# A minibinder against a Vibrio GIY-YIG nuclease family protein

The target is a GIY-YIG nuclease family protein from Vibrio.

Target sequence: MRFSDILDIFEREFKPLLGKFCHYNLSVQEAIDTQDDYIWHPGVYVWFHPKDGVLRVGRSLSNSRKRSLEHVGHNTGGLIKEYAQDSETRIFLFNVKDISDYHWVASLEIYFENELNPVLKAGRQG

Starting binder: MTLKPLFKSLKKVFKKNGLDKLTFPDEDSGKSVTISAQRDEETGGPLFVITNDKNEKMAELRD

In silico complex, binder last:
């Protein structure tokens, strides 16, 4: 699976909502350093590695970039901490342009968790 | 609104967990989203209602 496949899945299924989202495809370092208008918005994050596929899907109703990176250095790090040291690891963000649209972030996370079949399953659904 | 693939995914999640309501919190902001499984009284079929932390209805999803 590639980022373009994930984009196709998103665009096919969330077609009425495409204009509400933007997306990023980042290395771990780019996720730390990137400055952009929407990078600090609510969104769904996807940890990805070319050898292992989609590793983890998660959400933030406030800041997807920040939340995705919390897995690197916090007490919830687990296997993500190891992948963060790999230069091939990618972080994809699917952020809403309007911060008031965060209810669609929760919806997208559910959809991606089911469709992308991440290696590390979400521990909580509610 | 109708988003058939999302609707299908919600049906799977709610059936798998045996629940009629799921809440997706965000402690950093105090925001949350709740998705509630209800019966559409007009069709008798499933309806998903999406509300925010202020209990405002943001969307309805139908088959």
């Amino acid at each position: 699976m590639r980022f373009s496949d994930i984009l196709d899945i998103f665009e096919r299924e969330f077609k009425p909502l495409l204009g509400k989202f933007c997306h990023y495809n980042l290395s771990v370092q780019e996720a730390i350093d990137t400055q952009d208008d929407y990078i600090w918005h609510p969104g769904v994050y996807v940890w990805f590695h070319p050898k292992d596929g989609v590793l983890r899907v998660g959400r933030s109703l406030s800041n997807s970039r920040k939340r995705s990176l919390e897995h690197v250095g916090h007490n919830t790090g687990g296997l993500i901490k190891e992948y963060a040291q790999d230069s091939e690891t990618r972080i994809f963000l699917f952020n809403v342009k309007d911060i008031s649209d965060y209810h669609w972030v929760a919806s997208l996370e559910i959809y991606f968790e089911n469709e992308l079949n991440p290696v590390l399953k979400a521990g909580r659904q509610g | 609104m109708t988003l058939k693939p999302l609707f299908k995914s919600l049906k799977k999640v709610f059936k798998k967990n045996g629940l009629d309501k799921l809440t997706f919190p965000d402690e950093d902001s105090g925001k949350s989203v709740t998705i509630s499984a209800q019966r559409d009284e007009e069709t008798g079929g499933p309806l998903f209602v999406i509300t925010n932390d202020k209990n405002e209805k943001m969307a309805e999803l139908r088959d």

All structures and binding outcomes here are predictions, with no experimental measurements behind them.

## The strands and loops near target L61 and Y102

The first mutant is D26→Y + D53→M. Binder strand residue D26 touches target L61 and hydrogen-bonds to S62, while loop residue D53 hydrogen-bonds to target Y102. The predicted binding verdict is strongly unfavorable. No reliable pose emerges, perhaps because bulkier, less polar side chains cannot replace the aspartates' bonds.

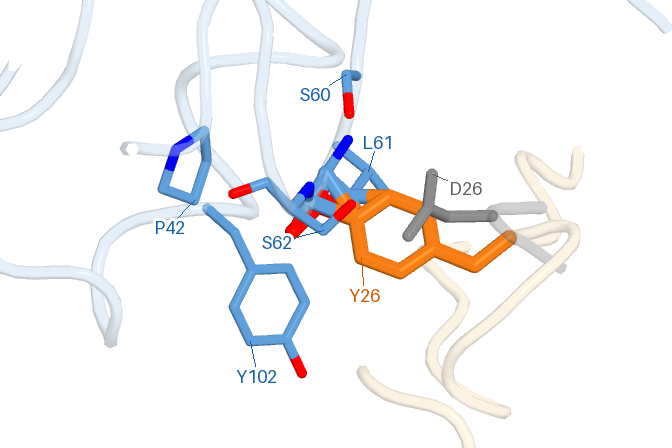
D26→Y near target L61, S62 and Y102, with the old side chain gray, the new one orange and target residues blue. Each close-up shows one of several predicted models, with close polar atoms joined by dashes; the text follows the consensus of the predictions, so the two can differ.

V33→Y + M58→L alters two strands: V33 nestles among target L61, Y102, H103 and A106, and M58 rests on H103. Judged against the starting design, the predicted hold is far looser. Again the binder's placement is uncertain. Tyrosine may overfill the valine's niche, though L58 could also be responsible.

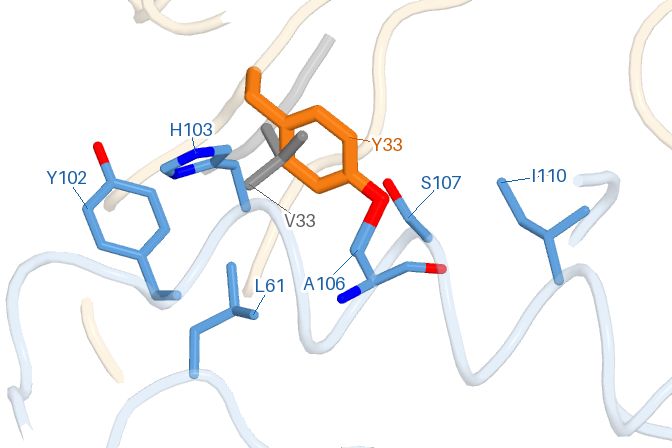
V33→Y among target L61, Y102, H103 and A106.

In P25→F + K31→R, the proline's backbone bonds to target R59, and the lysine lies against target L61 and Y102. The binder is expected to bind about as well as before. F25 finds no lasting contact, while R31 keeps the lysine's packing and bonds to the target L61 backbone, possibly offsetting that loss. Neither mutation is kept.

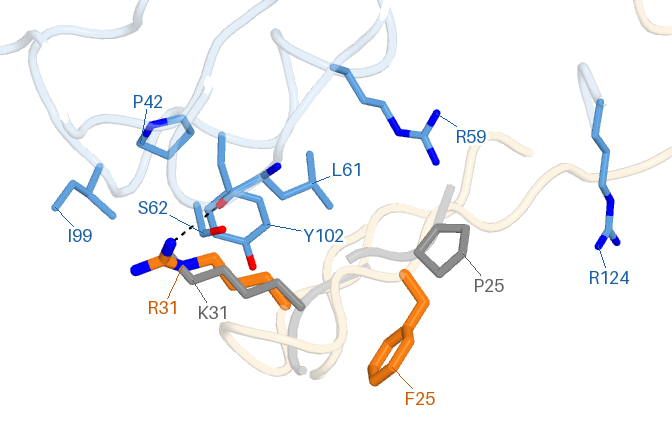
P25→F + K31→R near target R59, L61 and Y102.

## The binder helix and its neighboring strands

S9→A + V13→K changes the helix, where S9 meets target N114 and V13 only grazes target I110 and N114. The predicted verdict is favorable, and this becomes the best design so far. A9 still meets N114, and K13 bonds to the backbone of target Q125. Binder K12 and N17 gain bonds to N114 and Q125, respectively. Alanine's preference for helices and lysine's reach may both help.

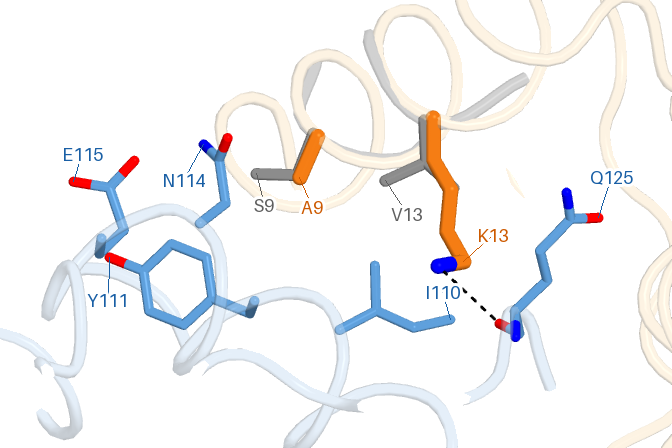
S9→A + V13→K near target I110, N114 and Q125.

L6→R + D26→E replaces a helix leucine lying on target S107 and the aspartate that bonds to target S62 and the L61 backbone. Against the best design so far, the modelled grip is looser. R6 shifts to target E13 and Y111, and E26 adds bonding to S60. However, binder P25 loses its bond to target R59, and binder E27 its salt bridge to target R124, so the local gains may come at their neighbors' expense.

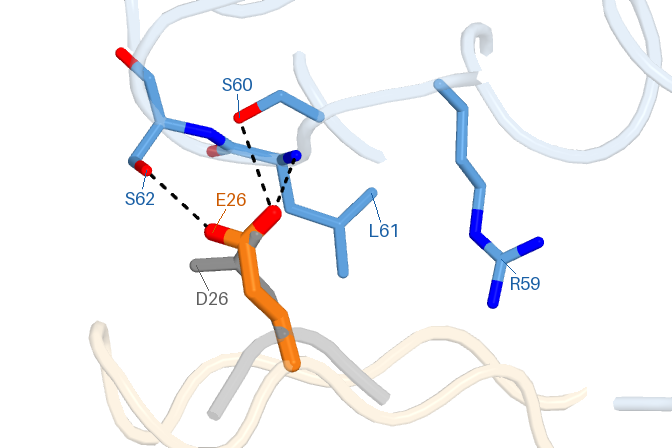
D26→E beside target S60, L61 and S62.

P25→L + V33→A revisits the proline bonded to target R59 and the valine in its niche. With these in place, predicted binding is weaker. L25 preserves the backbone bond, but A33 reaches only target H103. Alanine probably leaves the niche underfilled.

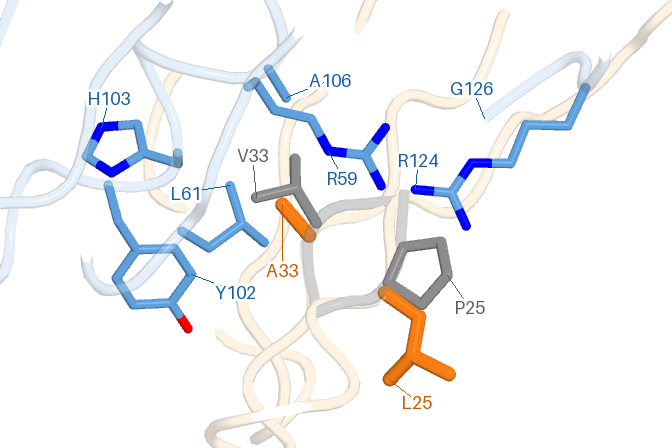
P25→L + V33→A near target R59, L61, H103 and A106.

L22→Y + F24→K lies in the first strand, where L22 brushes target Q125 and F24 covers target R59, A106, I110 and G126. The computed verdict is unfavorable. Y22 reaches I110, but K24 gives up A106 and I110 and brings a positive charge close to R59. Repulsion and lost nonpolar packing are likely costs.

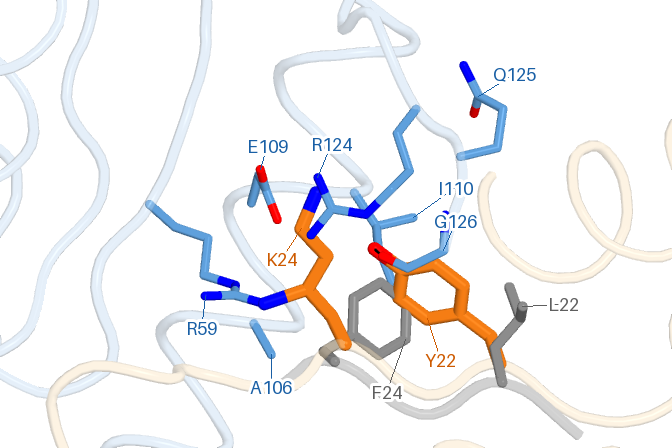
L22→Y + F24→K near target R59, A106, I110 and G126.

D26→W + V33→I enlarges both the aspartate bonded to target L61 and S62 and the valine beside it. The predicted hold is looser than that of the best design so far. W26 leans on target L61 and Y102 without the hydrogen bonds, and I33 loses L61 and A106. Extra bulk seems a poor substitute for the original fit.

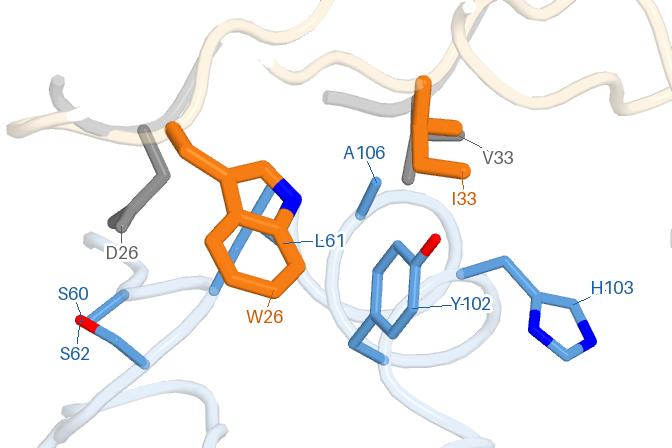
D26→W + V33→I near target L61, S62, Y102 and H103.

L3→I + F24→Q changes a loop leucine touching target P16 and the ring spanning target R59, A106, I110 and G126. This mutant is expected to bind less well. I3 adds target L17, and Q24 bonds to R59 but leaves I110 and G126. As with lysine, a polar side chain may not make up for the ring's packing.

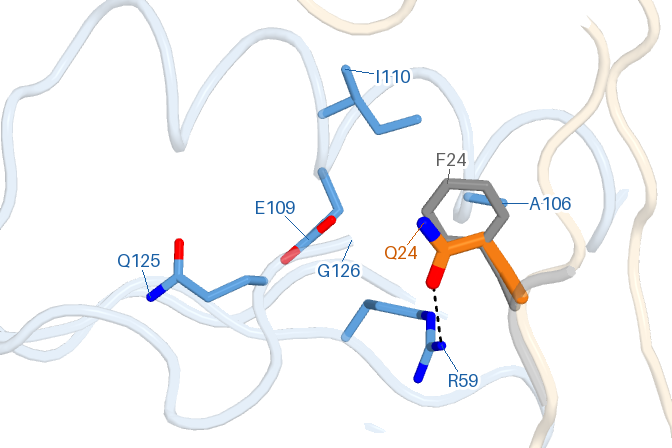
F24→Q near target R59, A106, I110 and G126.

F24→Y + V33→M adds a hydroxyl to that ring and lengthens the valine lodged among target L61, Y102, H103 and A106. The predicted verdict is strongly unfavorable. Y24 keeps the ring's contacts, whereas M33 loses L61 and Y102, as binder K31 loses L61 and N52 loses Y102. This suggests a disturbed niche, although the hydroxyl may carry its own cost.

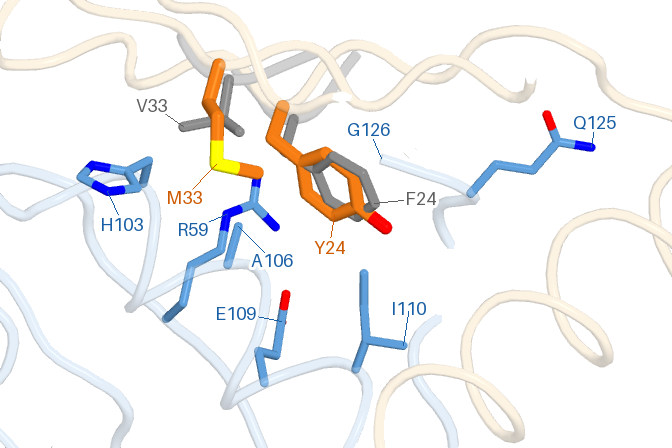
F24→Y + V33→M near target R59, H103, A106 and I110.

## The edges of the interface

In S32→E + L61→Y, binder S32 skims target L61 and Y102, while the binder's own L61, in its last strand, rests on target W104. The computed hold is looser than in the best design so far. E32 remains marginal, Y61 adds target S107, and binder N52 loses target Y102. These small shifts do not clearly explain the result.

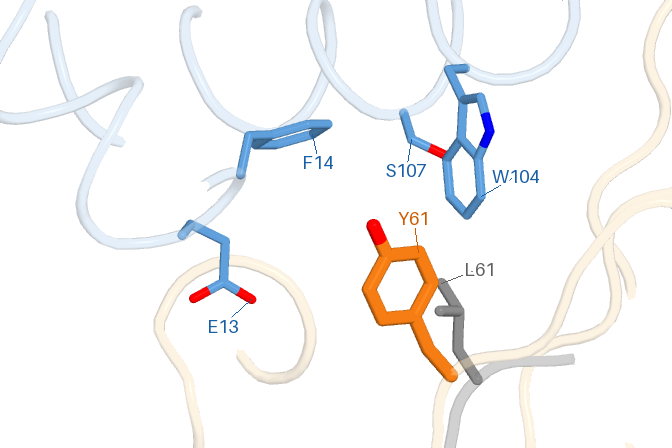
Binder L61→Y near target W104 and S107.

N17→S + K21→E replaces a loop asparagine bonded to target Q125 and a strand lysine with no persistent target contact. The binder is predicted to bind better, and both mutations are carried forward. S17 only brushes Q125 and E21 stays clear of the target, so contacts do not account for the gain. Overall charge or the binder's own fold may matter.

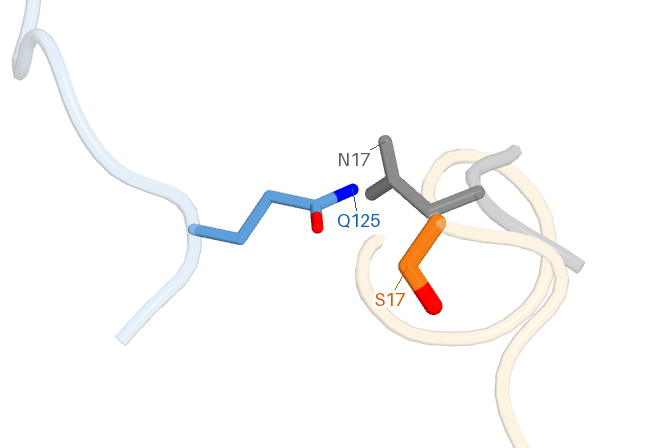
N17→S beside target Q125.

L6→A + K12→L alters the helix, where L6 now touches target E13 and S107, and K12 bonds to target N114. The predicted verdict is unfavorable. A6 contacts target F14 instead, and L12 hardly reaches N114. Reduced packing and the missing hydrogen bond could each contribute.

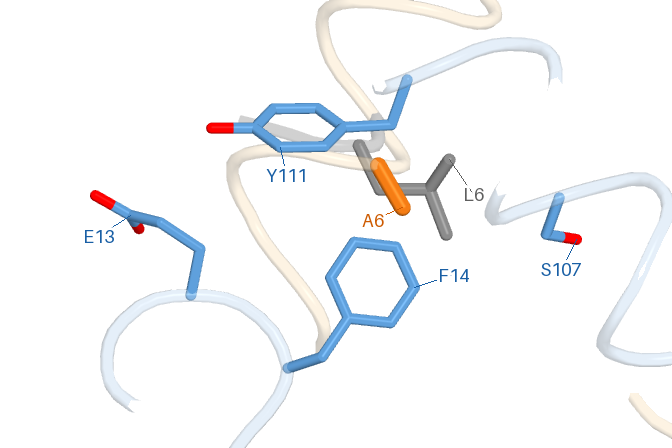
L6→A near target E13, F14 and S107.

S17→P + M58→K changes the serine near target Q125 and the methionine on target H103. The modelled grip is firmer, making this the best design so far. P17 has no regular target contact, K58 still lies on H103, and binder L3 and A9 pick up target L17 and Y111, respectively. Proline may steady the loop, while lysine offers a flexible stem for packing and a tip suited to water.

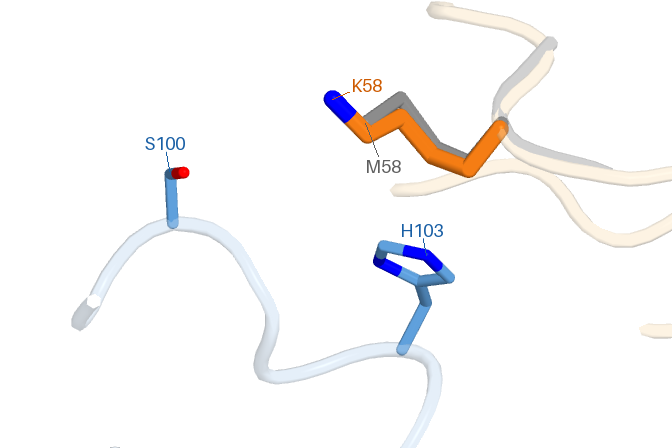
M58→K near target S100 and H103.

## Around target I110, R59 and W104

L10→V + D53→E shortens the helix leucine on target I110 and lengthens the aspartate bonded to target Y102. Predicted binding is much weaker. Both contacts survive, and only binder M1's contact with target W104 disappears, leaving the size of the drop unexplained.

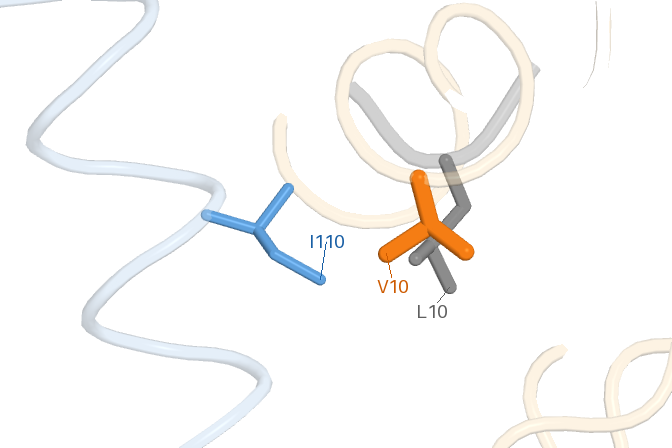
L10→V beside target I110.

P25→K + K58→L replaces the proline bonded to target R59 and the lysine on target H103. The computed verdict is strongly unfavorable. K25 bonds backbone to backbone with target G126 instead. L58 keeps H103, but binder N52 and D53 lose target Y102, and V33 loses target L61. The strands may sit differently, and either mutation could be the cause.

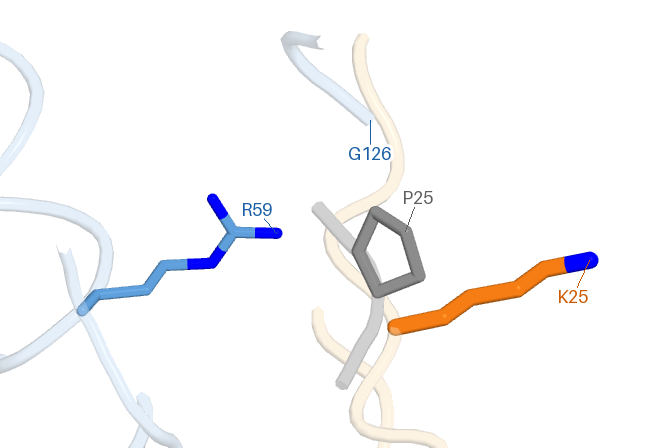
P25→K near target R59 and G126.

L10→V + P25→D again changes the residues contacting target I110 and R59. Against the best design so far, the predicted hold is far looser. Both contacts persist, so they offer no explanation. Proline's constraint on the backbone may matter, although the earlier mutant with phenylalanine there held level.

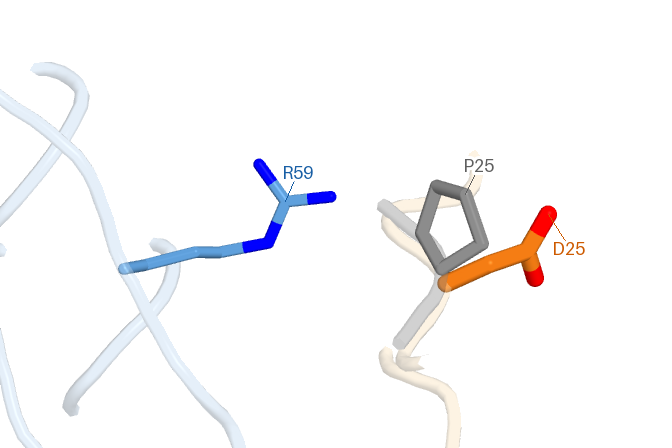
P25→D beside target R59.

L10→V + P17→N combines the same change at target I110 with replacement of a proline that lacks a stable target contact. Binding is expected to be about the same, and the mutations are not kept. V10 still meets I110, and N17 regains its bond to target Q125. Unless N17 compensates, the two earlier drops with V10 probably owe more to E53 and D25.

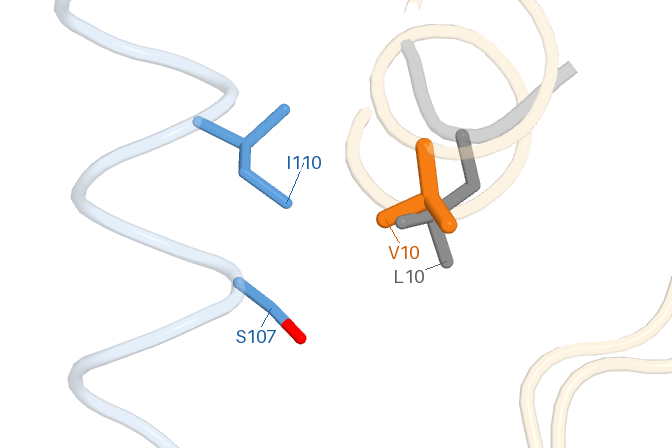
L10→V near target S107 and I110.

L6→I + A59→L changes the helix leucine, now on target F14 and S107, and a strand alanine on target W104. The predicted verdict is unfavorable. I6 trades S107 for W104, L59 stays on W104, and binder M1 loses it. Crowding around the tryptophan is a plausible cause.

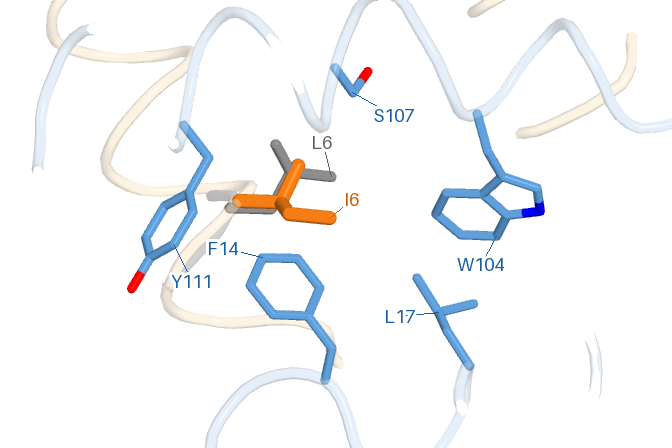
L6→I near target F14, W104 and S107.

## What the target asks of a binder

The best design overall carries S9→A + V13→K + N17→P + K21→E + M58→K. It is predicted to bind far better than the starting design, with a confidently modelled interface.

Final binder: MTLKPLFKALKKKFKKPGLDELTFPDEDSGKSVTISAQRDEETGGPLFVITNDKNEKKAELRD

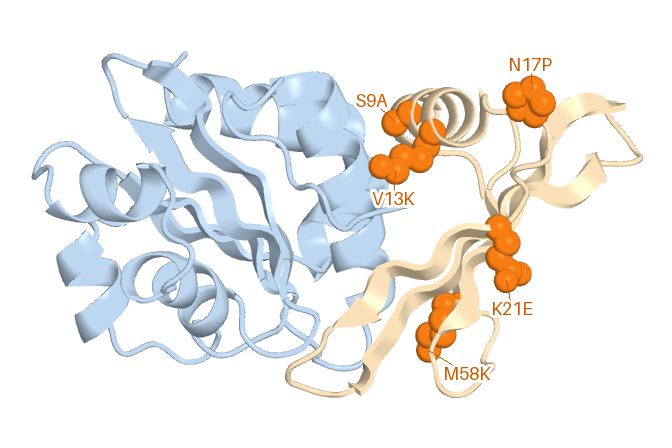
The final complex, with the target pale blue, the binder pale orange and side chains that differ from the start shown as orange spheres.

Because mutations came in pairs, preferences at single positions are inferences. The predictions favor keeping the central strand contacts: F24 over target R59 and I110, P25 with its backbone bond to R59, a short polar D26 at target L61 and S62, and a compact V33 among target L61, Y102, H103 and A106. They also favor D53 bonding to target Y102, K58 on target H103 and a small A59 against target W104.

Along the helix, they favor L6 on target F14 and S107, A9 on target Y111 and N114, a nonpolar residue at 10 on target I110, and K12 bonding to N114. The gains involve binder positions 9, 13, 17, 21 and 58, some of which hardly touch the target.

The modelled outcomes argue against resizing binder V33, enlarging D26 or D53, putting polar or positive groups at 24, placing charge at 25 or leucine at 58, and adding bulk near target W104. A new contact alone is no assurance of stronger predicted binding, especially when neighboring contacts are lost.